Designing a nanobody against a DeoR-type helix-turn-helix protein

How does a binder grip a small hydrophobic patch surrounded by charge? This site, on an HTH deoR-type domain-containing protein from a Flavobacteriia bacterium, offers nonpolar strand residues beside lysines and acidic side chains. A binder must cover the former while leaving the latter either partners or access to water.

Target sequence: MYFLDKLNVLTQRLDAKYDVFKSKGRYLNERQKEIKEYLIINQPLKISDIAKRFENININTIKKDLQYMKKEQIIISVGKGKGTIYLIEKEK

Starting nanobody: QVQLQESGGGLVQPGGSLRLSCAASGDVSSIDFVGWYRQSPGKQRELVATILSGGDTHHVYSVKGRFTISRENAKNAWYLQMNSLKPEDTGVYYCHAGLSDNSNSWGQGTQVTVSS

A model of the two together, with the target as the first chain:
């Protein structure tokens, strides 16, 4: 079990570093930071609103960005389908 | 085009209640969602609550349990029922509509002042 113990320690160290970066929003790429800034000013937004603002970016890339940002709890979604809106919810 | 008119603001003591109204005219069927925003002096305008045409709602954490957004279909009107008001709720409240063509409509705002 010696190898598994070392792997577990390395995994725990990576998780701790990730949690620090996540809590400050450091894990967004430049495009995702721009989407976040646009949301802060103009939220709530539909995906079509975001696609219109970032028209030089493939809509599937924007969808992946929004899915990632939602998974990381940077944004939330309300509703379903094409009418879904996205927004940033302030903690407490 | 859609035009929005807010009403129902005023001066109220802490713990009191107000009901804001937003009446829409024009191409009302193009409204995808309505939101209430507020702006305190020296701060950016912030979302308070939103309701989608399908009925789903969202209230920001600071007002959850105290404020309720709703729609009256027969009147093309949206409401924000504000209970247990606090001084921190003071600001100008705006009605906003997001439209199917990705344009936006805003009312002129109604003042809410919570003070003893």
């Amino acid at each position: 079990m010696y190898f598994l113990d070392k792997l577990n320690v390395l995994t725990q160290r990576l998780d701790a570093k990730y949690d620090v970066f996540k809590s400050k929003g450091r894990y967004l790429n430049e495009r995702q930071k721009e989407i976040k800034e646009y949301l802060i000013i103009n939220q709530p937004l539909k995906i079509s609103d975001i696609a219109k603002r970032f028209e030089n970016i493939n809509i599937n890339t924007i969808k992946k960005d929004l899915q990632y940002m939602k998974k990381e709890q940077i944004i939330i979604s309300v509703g379903k389908g094409k009418g879904t809106i996205y927004l940033i919810e302030k903690e407490k | 085009q859609v035009q929005l008119q807010e009403s129902g603001g005023g001066l109220v003591q802490p713990g009191g209640s107000l009901r804001l109204s937003c009446a829409a005219s024009g191409d009302v069927s193009s409204i995808d969602f309505v939101g209430w925003y507020r702006q305190s002096p020296g701060k950016q305008r912030e979302l308070v609550a939103t309701i989608l045409s399908g009925g789903d709602t969202h209230h920001v954490y600071s007002v959850k349990g105290r404020f309720t957004i709703s729609r009256e279909n027969a009147k093309n009107a949206w409401y924000l029922q504000m209970n247990s008001l606090k001084p921190e709720d003071t600001g100008v409240y705006y009605c906003h509509a997001g439209l199917s063509d990705n344009s936006n409509s805003w009312g002129q705002g109604t003042q809410v002042t919570v003070s003893s």

Every structure and binding effect here is predicted by computation, not measured. Numbering is sequential along each chain, not an antibody scheme. Swaps are always in the binder, and each variant is made from, and compared with, the best design so far.

Would discarding His58Tyr + Asp101Asn + Asn102Gly + Asn104Thr mean missing a better binder?

Result: No, predicted binding declines sharply. In CDR2, Tyr58 adds contacts with target Ile76 and Glu89, but in CDR3, Gly102 loses asparagine's hydrogen bonds to target Ser48 and Asp49. Packing elsewhere loosens too, and no single swap can be blamed.

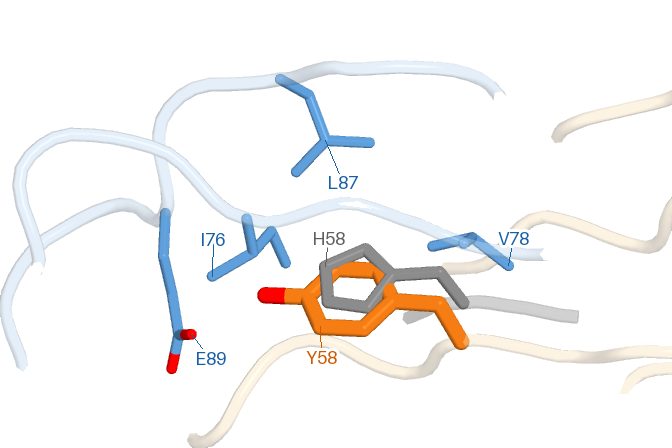
His58Tyr, old side chain gray and new orange, with target Ile76, Val78, Leu87 and Glu89 in blue. Here and below, any dashes link polar atoms that lie close in one sampled model; the text goes by what most predictions agree on, which may be fewer bonds.

What does Phe33Trp + Leu52His + Asp101Tyr + Asn102His do to binding?

Result: Greatly reduced binding is predicted. His52 gains a hydrogen bond to the target's Gly83 backbone but leaves Ile85. Trp33 loses target Lys46, and His102 lacks the bonds to target Ser48 and Asp49. Together, the losses may outweigh the gain.

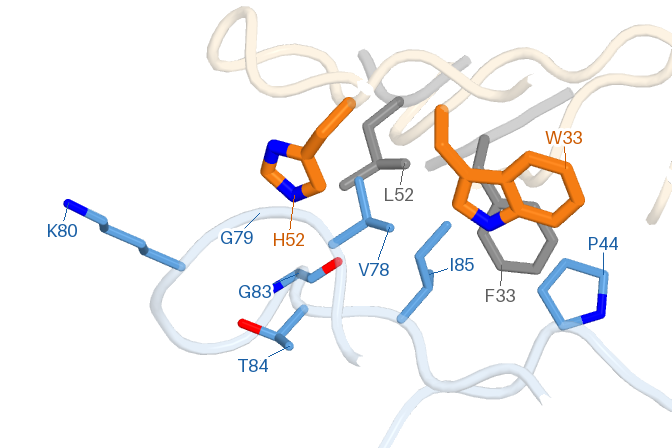
Leu52His and Phe33Trp with target Pro44, Val78, Gly83 and Ile85.

Does Leu52Ile make the association less stable?

Result: No, the modelled association becomes more stable, and this is now the best design so far. Both side chains rest against target Val78 and Ile85 from CDR2, suiting that nonpolar surface. The unchanged partners do not explain the gain.

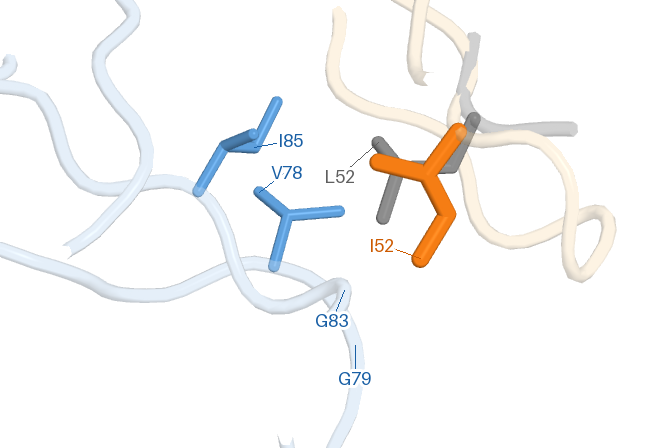
Leu52Ile with target Val78 and Ile85.

Does Asp56Ile improve recognition of the target?

Result: No, predicted recognition worsens. Asp56 in CDR2 lies against target Gly79 and hydrogen-bonds to its backbone. Isoleucine's side chain cannot make that bond and only grazes target Val78 and Gly79, which may explain the decline.

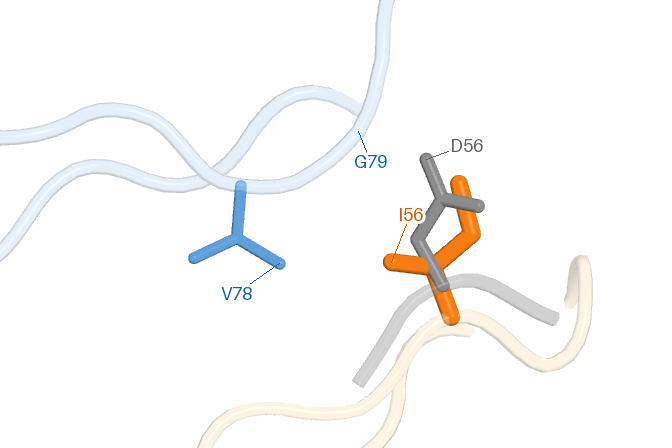
Asp56Ile with target Val78 and Gly79.

Can you tell whether Phe33Tyr + Thr50Trp + His58Tyr + Asp101Gln improves or worsens binding?

Result: It greatly worsens predicted binding. The original residues at 33 and 50 share target Pro44 and Ile85, so enlarging both might crowd that patch. The variant cannot be placed reliably, however, and its contacts are unknown.

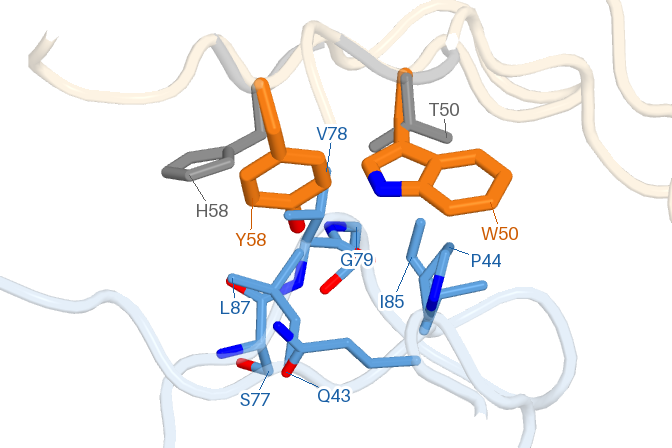
His58Tyr and Thr50Trp, laid onto the earlier pose, with target Pro44, Val78, Ile85 and Leu87.

Does Phe33Tyr alone hurt or help?

Result: It hurts predicted binding. This CDR1 ring keeps target Pro44, Lys46 and Ile85, and even adds a hydrogen bond to that proline's backbone. Contacts alone do not explain the loss; perhaps stripping water from the hydroxyl costs more than the bond repays.

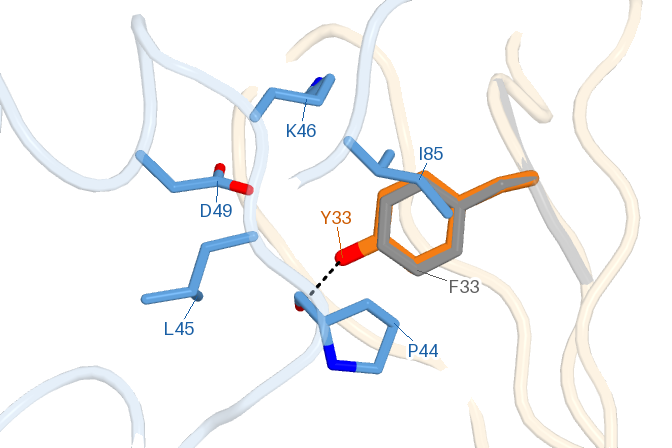
Phe33Tyr, the old binder laid onto the new pose, with target Pro44, Lys46 and Ile85.

If we pass over Ile52Leu + Asn102Gly, do we miss a better binder?

Result: No, computed binding falls steeply. Leu52 still meets target Val78 and Ile85 but undoes the earlier gain. Gly102 again forfeits the bonds to target Ser48 and Asp49, and packing elsewhere shifts, suggesting that this side chain helps steady the interface.

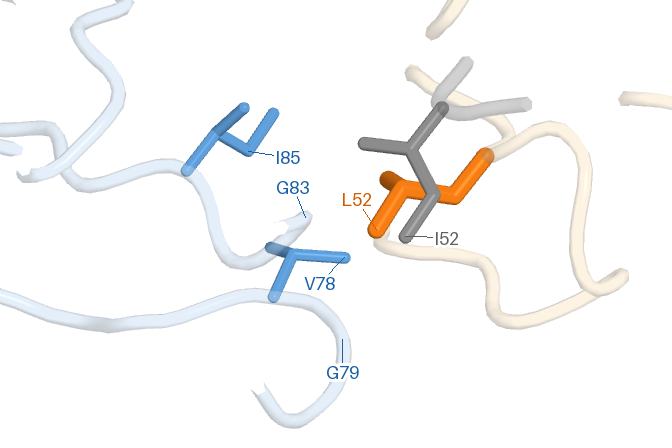
Ile52Leu with target Val78 and Ile85.

How would you summarise the effect of Asp32Met + Asp56Thr?

Result: Much weaker predicted binding. Asp32 in CDR1 forms a salt bridge with target Lys46, while Asp56 bonds to the target's Gly79 backbone. Removing both carboxylates plausibly costs these anchors, though no dependable pose emerges to show it.

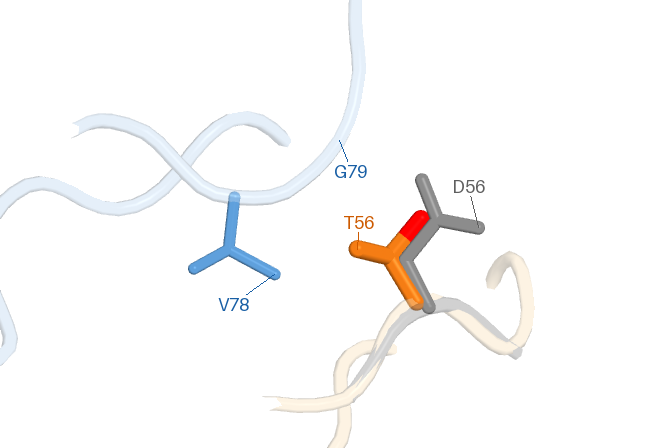
Asp56Thr, laid onto the earlier pose, with target Val78 and Gly79.

Does Thr57Ser + His58Gly destabilise the complex?

Result: Yes, it is predicted to be far less stable. Thr57 only brushes the target, whereas His58 covers its Ile76, Val78 and Leu87 and bonds to its Glu89. Losing the ring is the likelier cause, but the swaps are not separated and the new pose is uncertain.

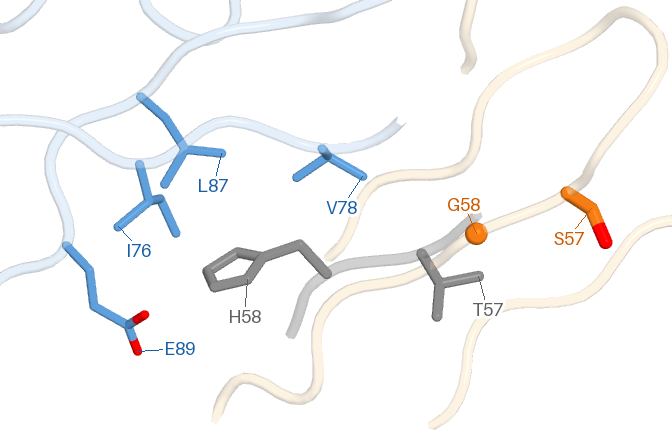
His58Gly and Thr57Ser, laid onto the earlier pose, with target Ile76, Val78, Leu87 and Glu89.

Does Ile52Ala + His58Trp confer improved recognition?

Result: Yes, predicted recognition improves, and both swaps carry forward. Ala52 still touches target Val78 and Ile85. Trp58 lies on target Val78 and Leu87 and retains the hydrogen bond to Glu89. A broader ring and a smaller neighbour may fit these strands better together, but neither earns separate credit.

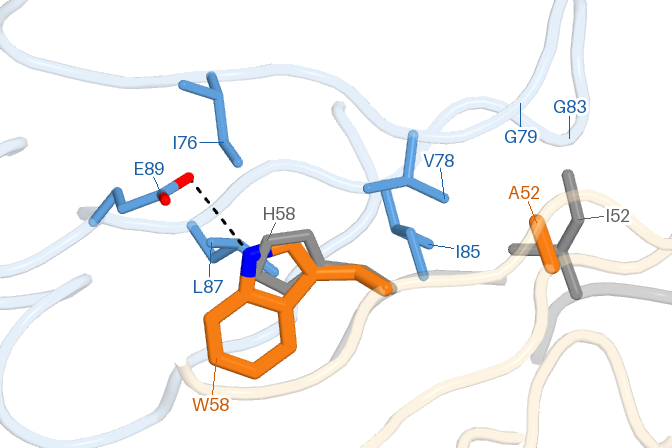
His58Trp and Ile52Ala with target Val78, Ile85, Leu87 and Glu89.

Is binding improved or worsened by Val28Ile + Thr50Tyr + Gly54Ser + Asn102His?

Result: Predicted binding improves, and all four swaps join the best design so far. Tyr50 in CDR2 keeps target Pro44 but leaves Ile85. His102 bonds to target Asp49 and rests against Ser48 and Lys52, giving up asparagine's bond to that serine. Ser54 newly skims target Gly79 and Lys80, while position 28 still makes no lasting contact. These changes reveal no clear source for the gain.

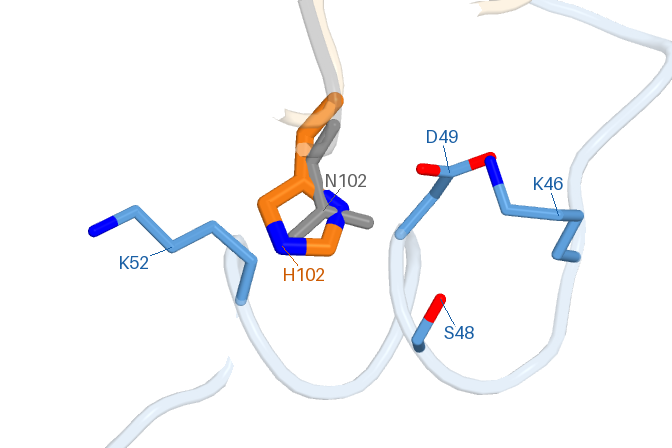
Asn102His with target Ser48, Asp49 and Lys52.

Would you say Tyr50Gly + Ser53Gly hurts or helps?

Result: It hurts predicted binding badly. Gly53 gains a backbone hydrogen bond with target Gly83, but Gly50 no longer reaches target Pro44, and Trp58 loses its packing against target Glu89. Two glycines may leave a gap and loosen CDR2.

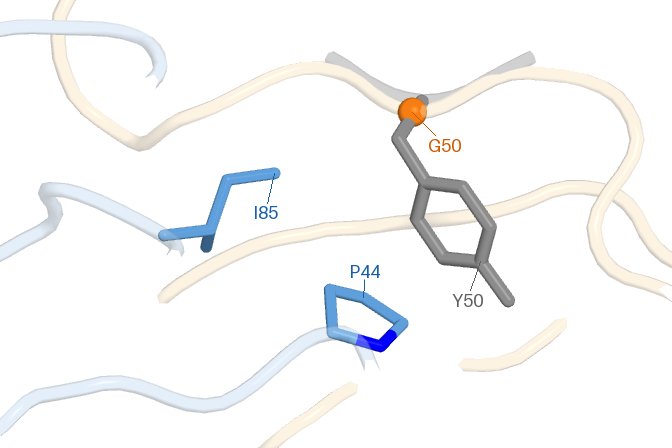
Tyr50Gly with target Pro44 and Ile85.

Would dropping His102Ser cost us a better binder?

Result: No, it is expected to bind about the same, so His102 stays. Serine trades packing on target Ser48 and Lys52 for packing on Asp49, and binder Asp101 gains a backbone hydrogen bond with target Lys52. Histidine and serine both bond to target Asp49, which may matter more than their size.

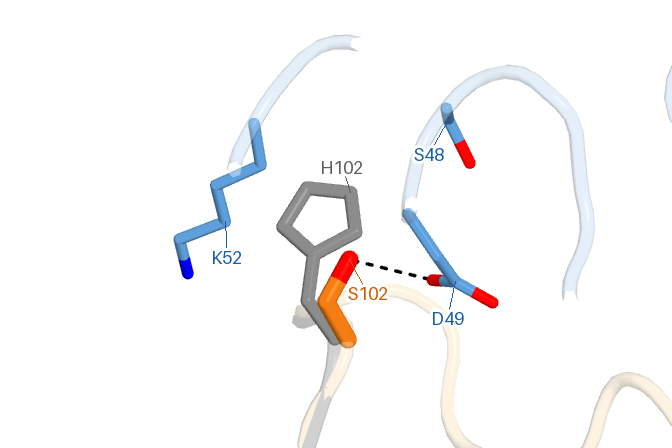
His102Ser, the old binder laid onto the new pose, with target Ser48, Asp49 and Lys52.

What is the consequence of Phe33Trp on its own?

Result: Sharply reduced predicted binding. Phenylalanine nestles among target Pro44, Lys46 and Ile85, while tryptophan yields no trustworthy pose here. Taken with the tyrosine result, this suggests little tolerance for a larger or more polar ring.

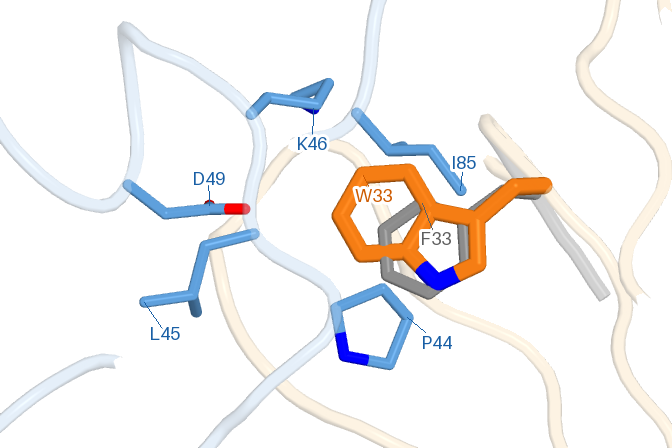
Phe33Trp with target Pro44, Lys46 and Ile85.

Is the association less stable with Asp32Leu + Ser53Asn + Asp56Glu + Leu99Asp?

Result: Yes, its computed stability is far lower. Beforehand, target Lys46 has a salt bridge from Asp32 and a backbone hydrogen bond from Leu99 in CDR3, while Asp56 meets target Gly79. Leu32 cannot supply the charge, but with four swaps and an unresolved pose, the cause remains open.

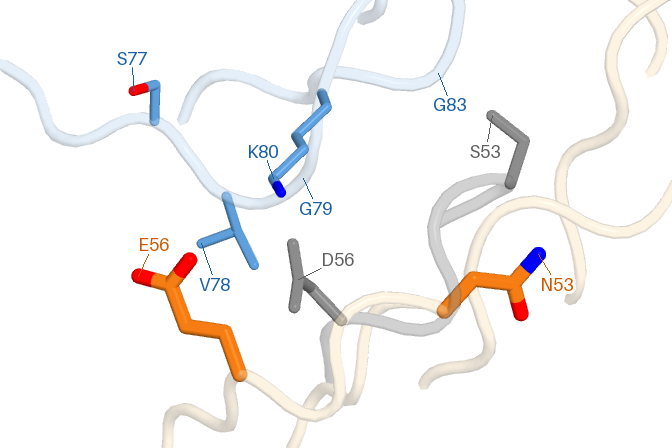
Asp56Glu and Ser53Asn with target Val78, Gly79, Lys80 and Gly83.

Does Ser54Ala + His96Asn give better recognition?

Result: No, predicted recognition is much worse. Ser54 only grazes target Gly79 and Lys80, as His96 in CDR3 does target Pro44. Such light contacts do not explain the result, and the variant has no reliable placement. An effect on loop shape is possible.

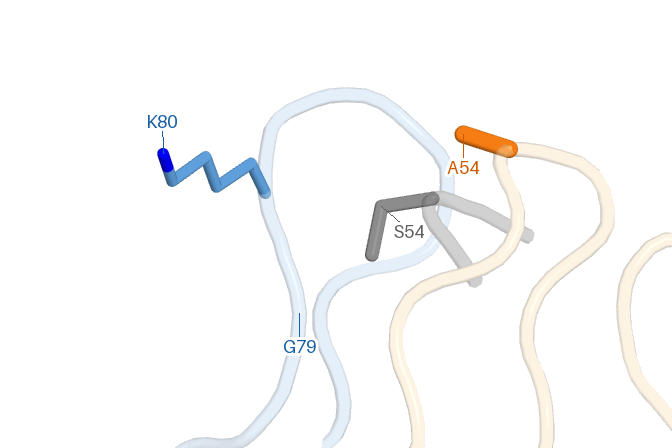
Ser54Ala with target Gly79 and Lys80.

The overall best design carries Val28Ile + Thr50Tyr + Leu52Ala + Gly54Ser + His58Trp + Asn102His. It is predicted to bind far better than the start, with a confidently modelled interface.

Final sequence: QVQLQESGGGLVQPGGSLRLSCAASGDISSIDFVGWYRQSPGKQRELVAYIASSGDTWHVYSVKGRFTISRENAKNAWYLQMNSLKPEDTGVYYCHAGLSDHSNSWGQGTQVTVSS

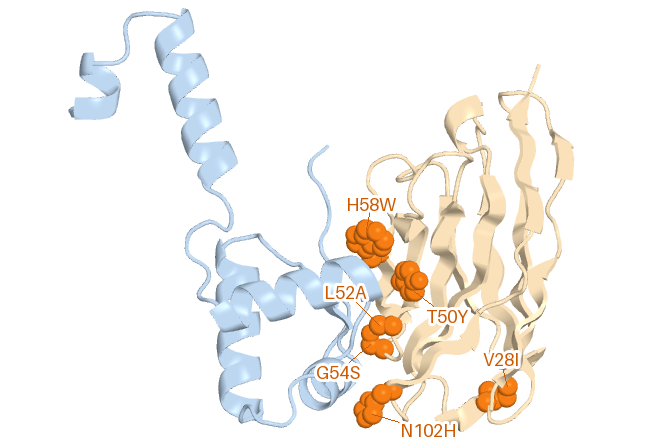
The final complex, target pale blue and binder pale orange, with side chains that differ from the start as orange spheres.

So what does this target want? Over its nonpolar patch, the predictions favor phenylalanine at binder position 33, against target Pro44, Lys46 and Ile85. They also favor Trp58, covering target Ile76, Val78 and Leu87 and bonding to Glu89, paired with a small nonpolar Ala52. Tyr50 against target Pro44 belongs to the favored combination, though it is never tested alone.

Around the rim, they favor polar partners: Asp32 for target Lys46, Asp56 beside target Gly79, and a side chain at 102, such as histidine or serine, that hydrogen-bonds to target Asp49. The binder's Leu99 backbone and framework Tyr37, Leu47 and Tyr61 complete the modelled interface.

The predictions argue against tyrosine or tryptophan at 33 and isoleucine at 56. They also disfavor removing the charge at 32 or placing glycine at 50, 58 or 102, although that evidence comes from combined swaps. An extra hydrogen bond is no guarantee, since several variants gain one and are still predicted to bind worse.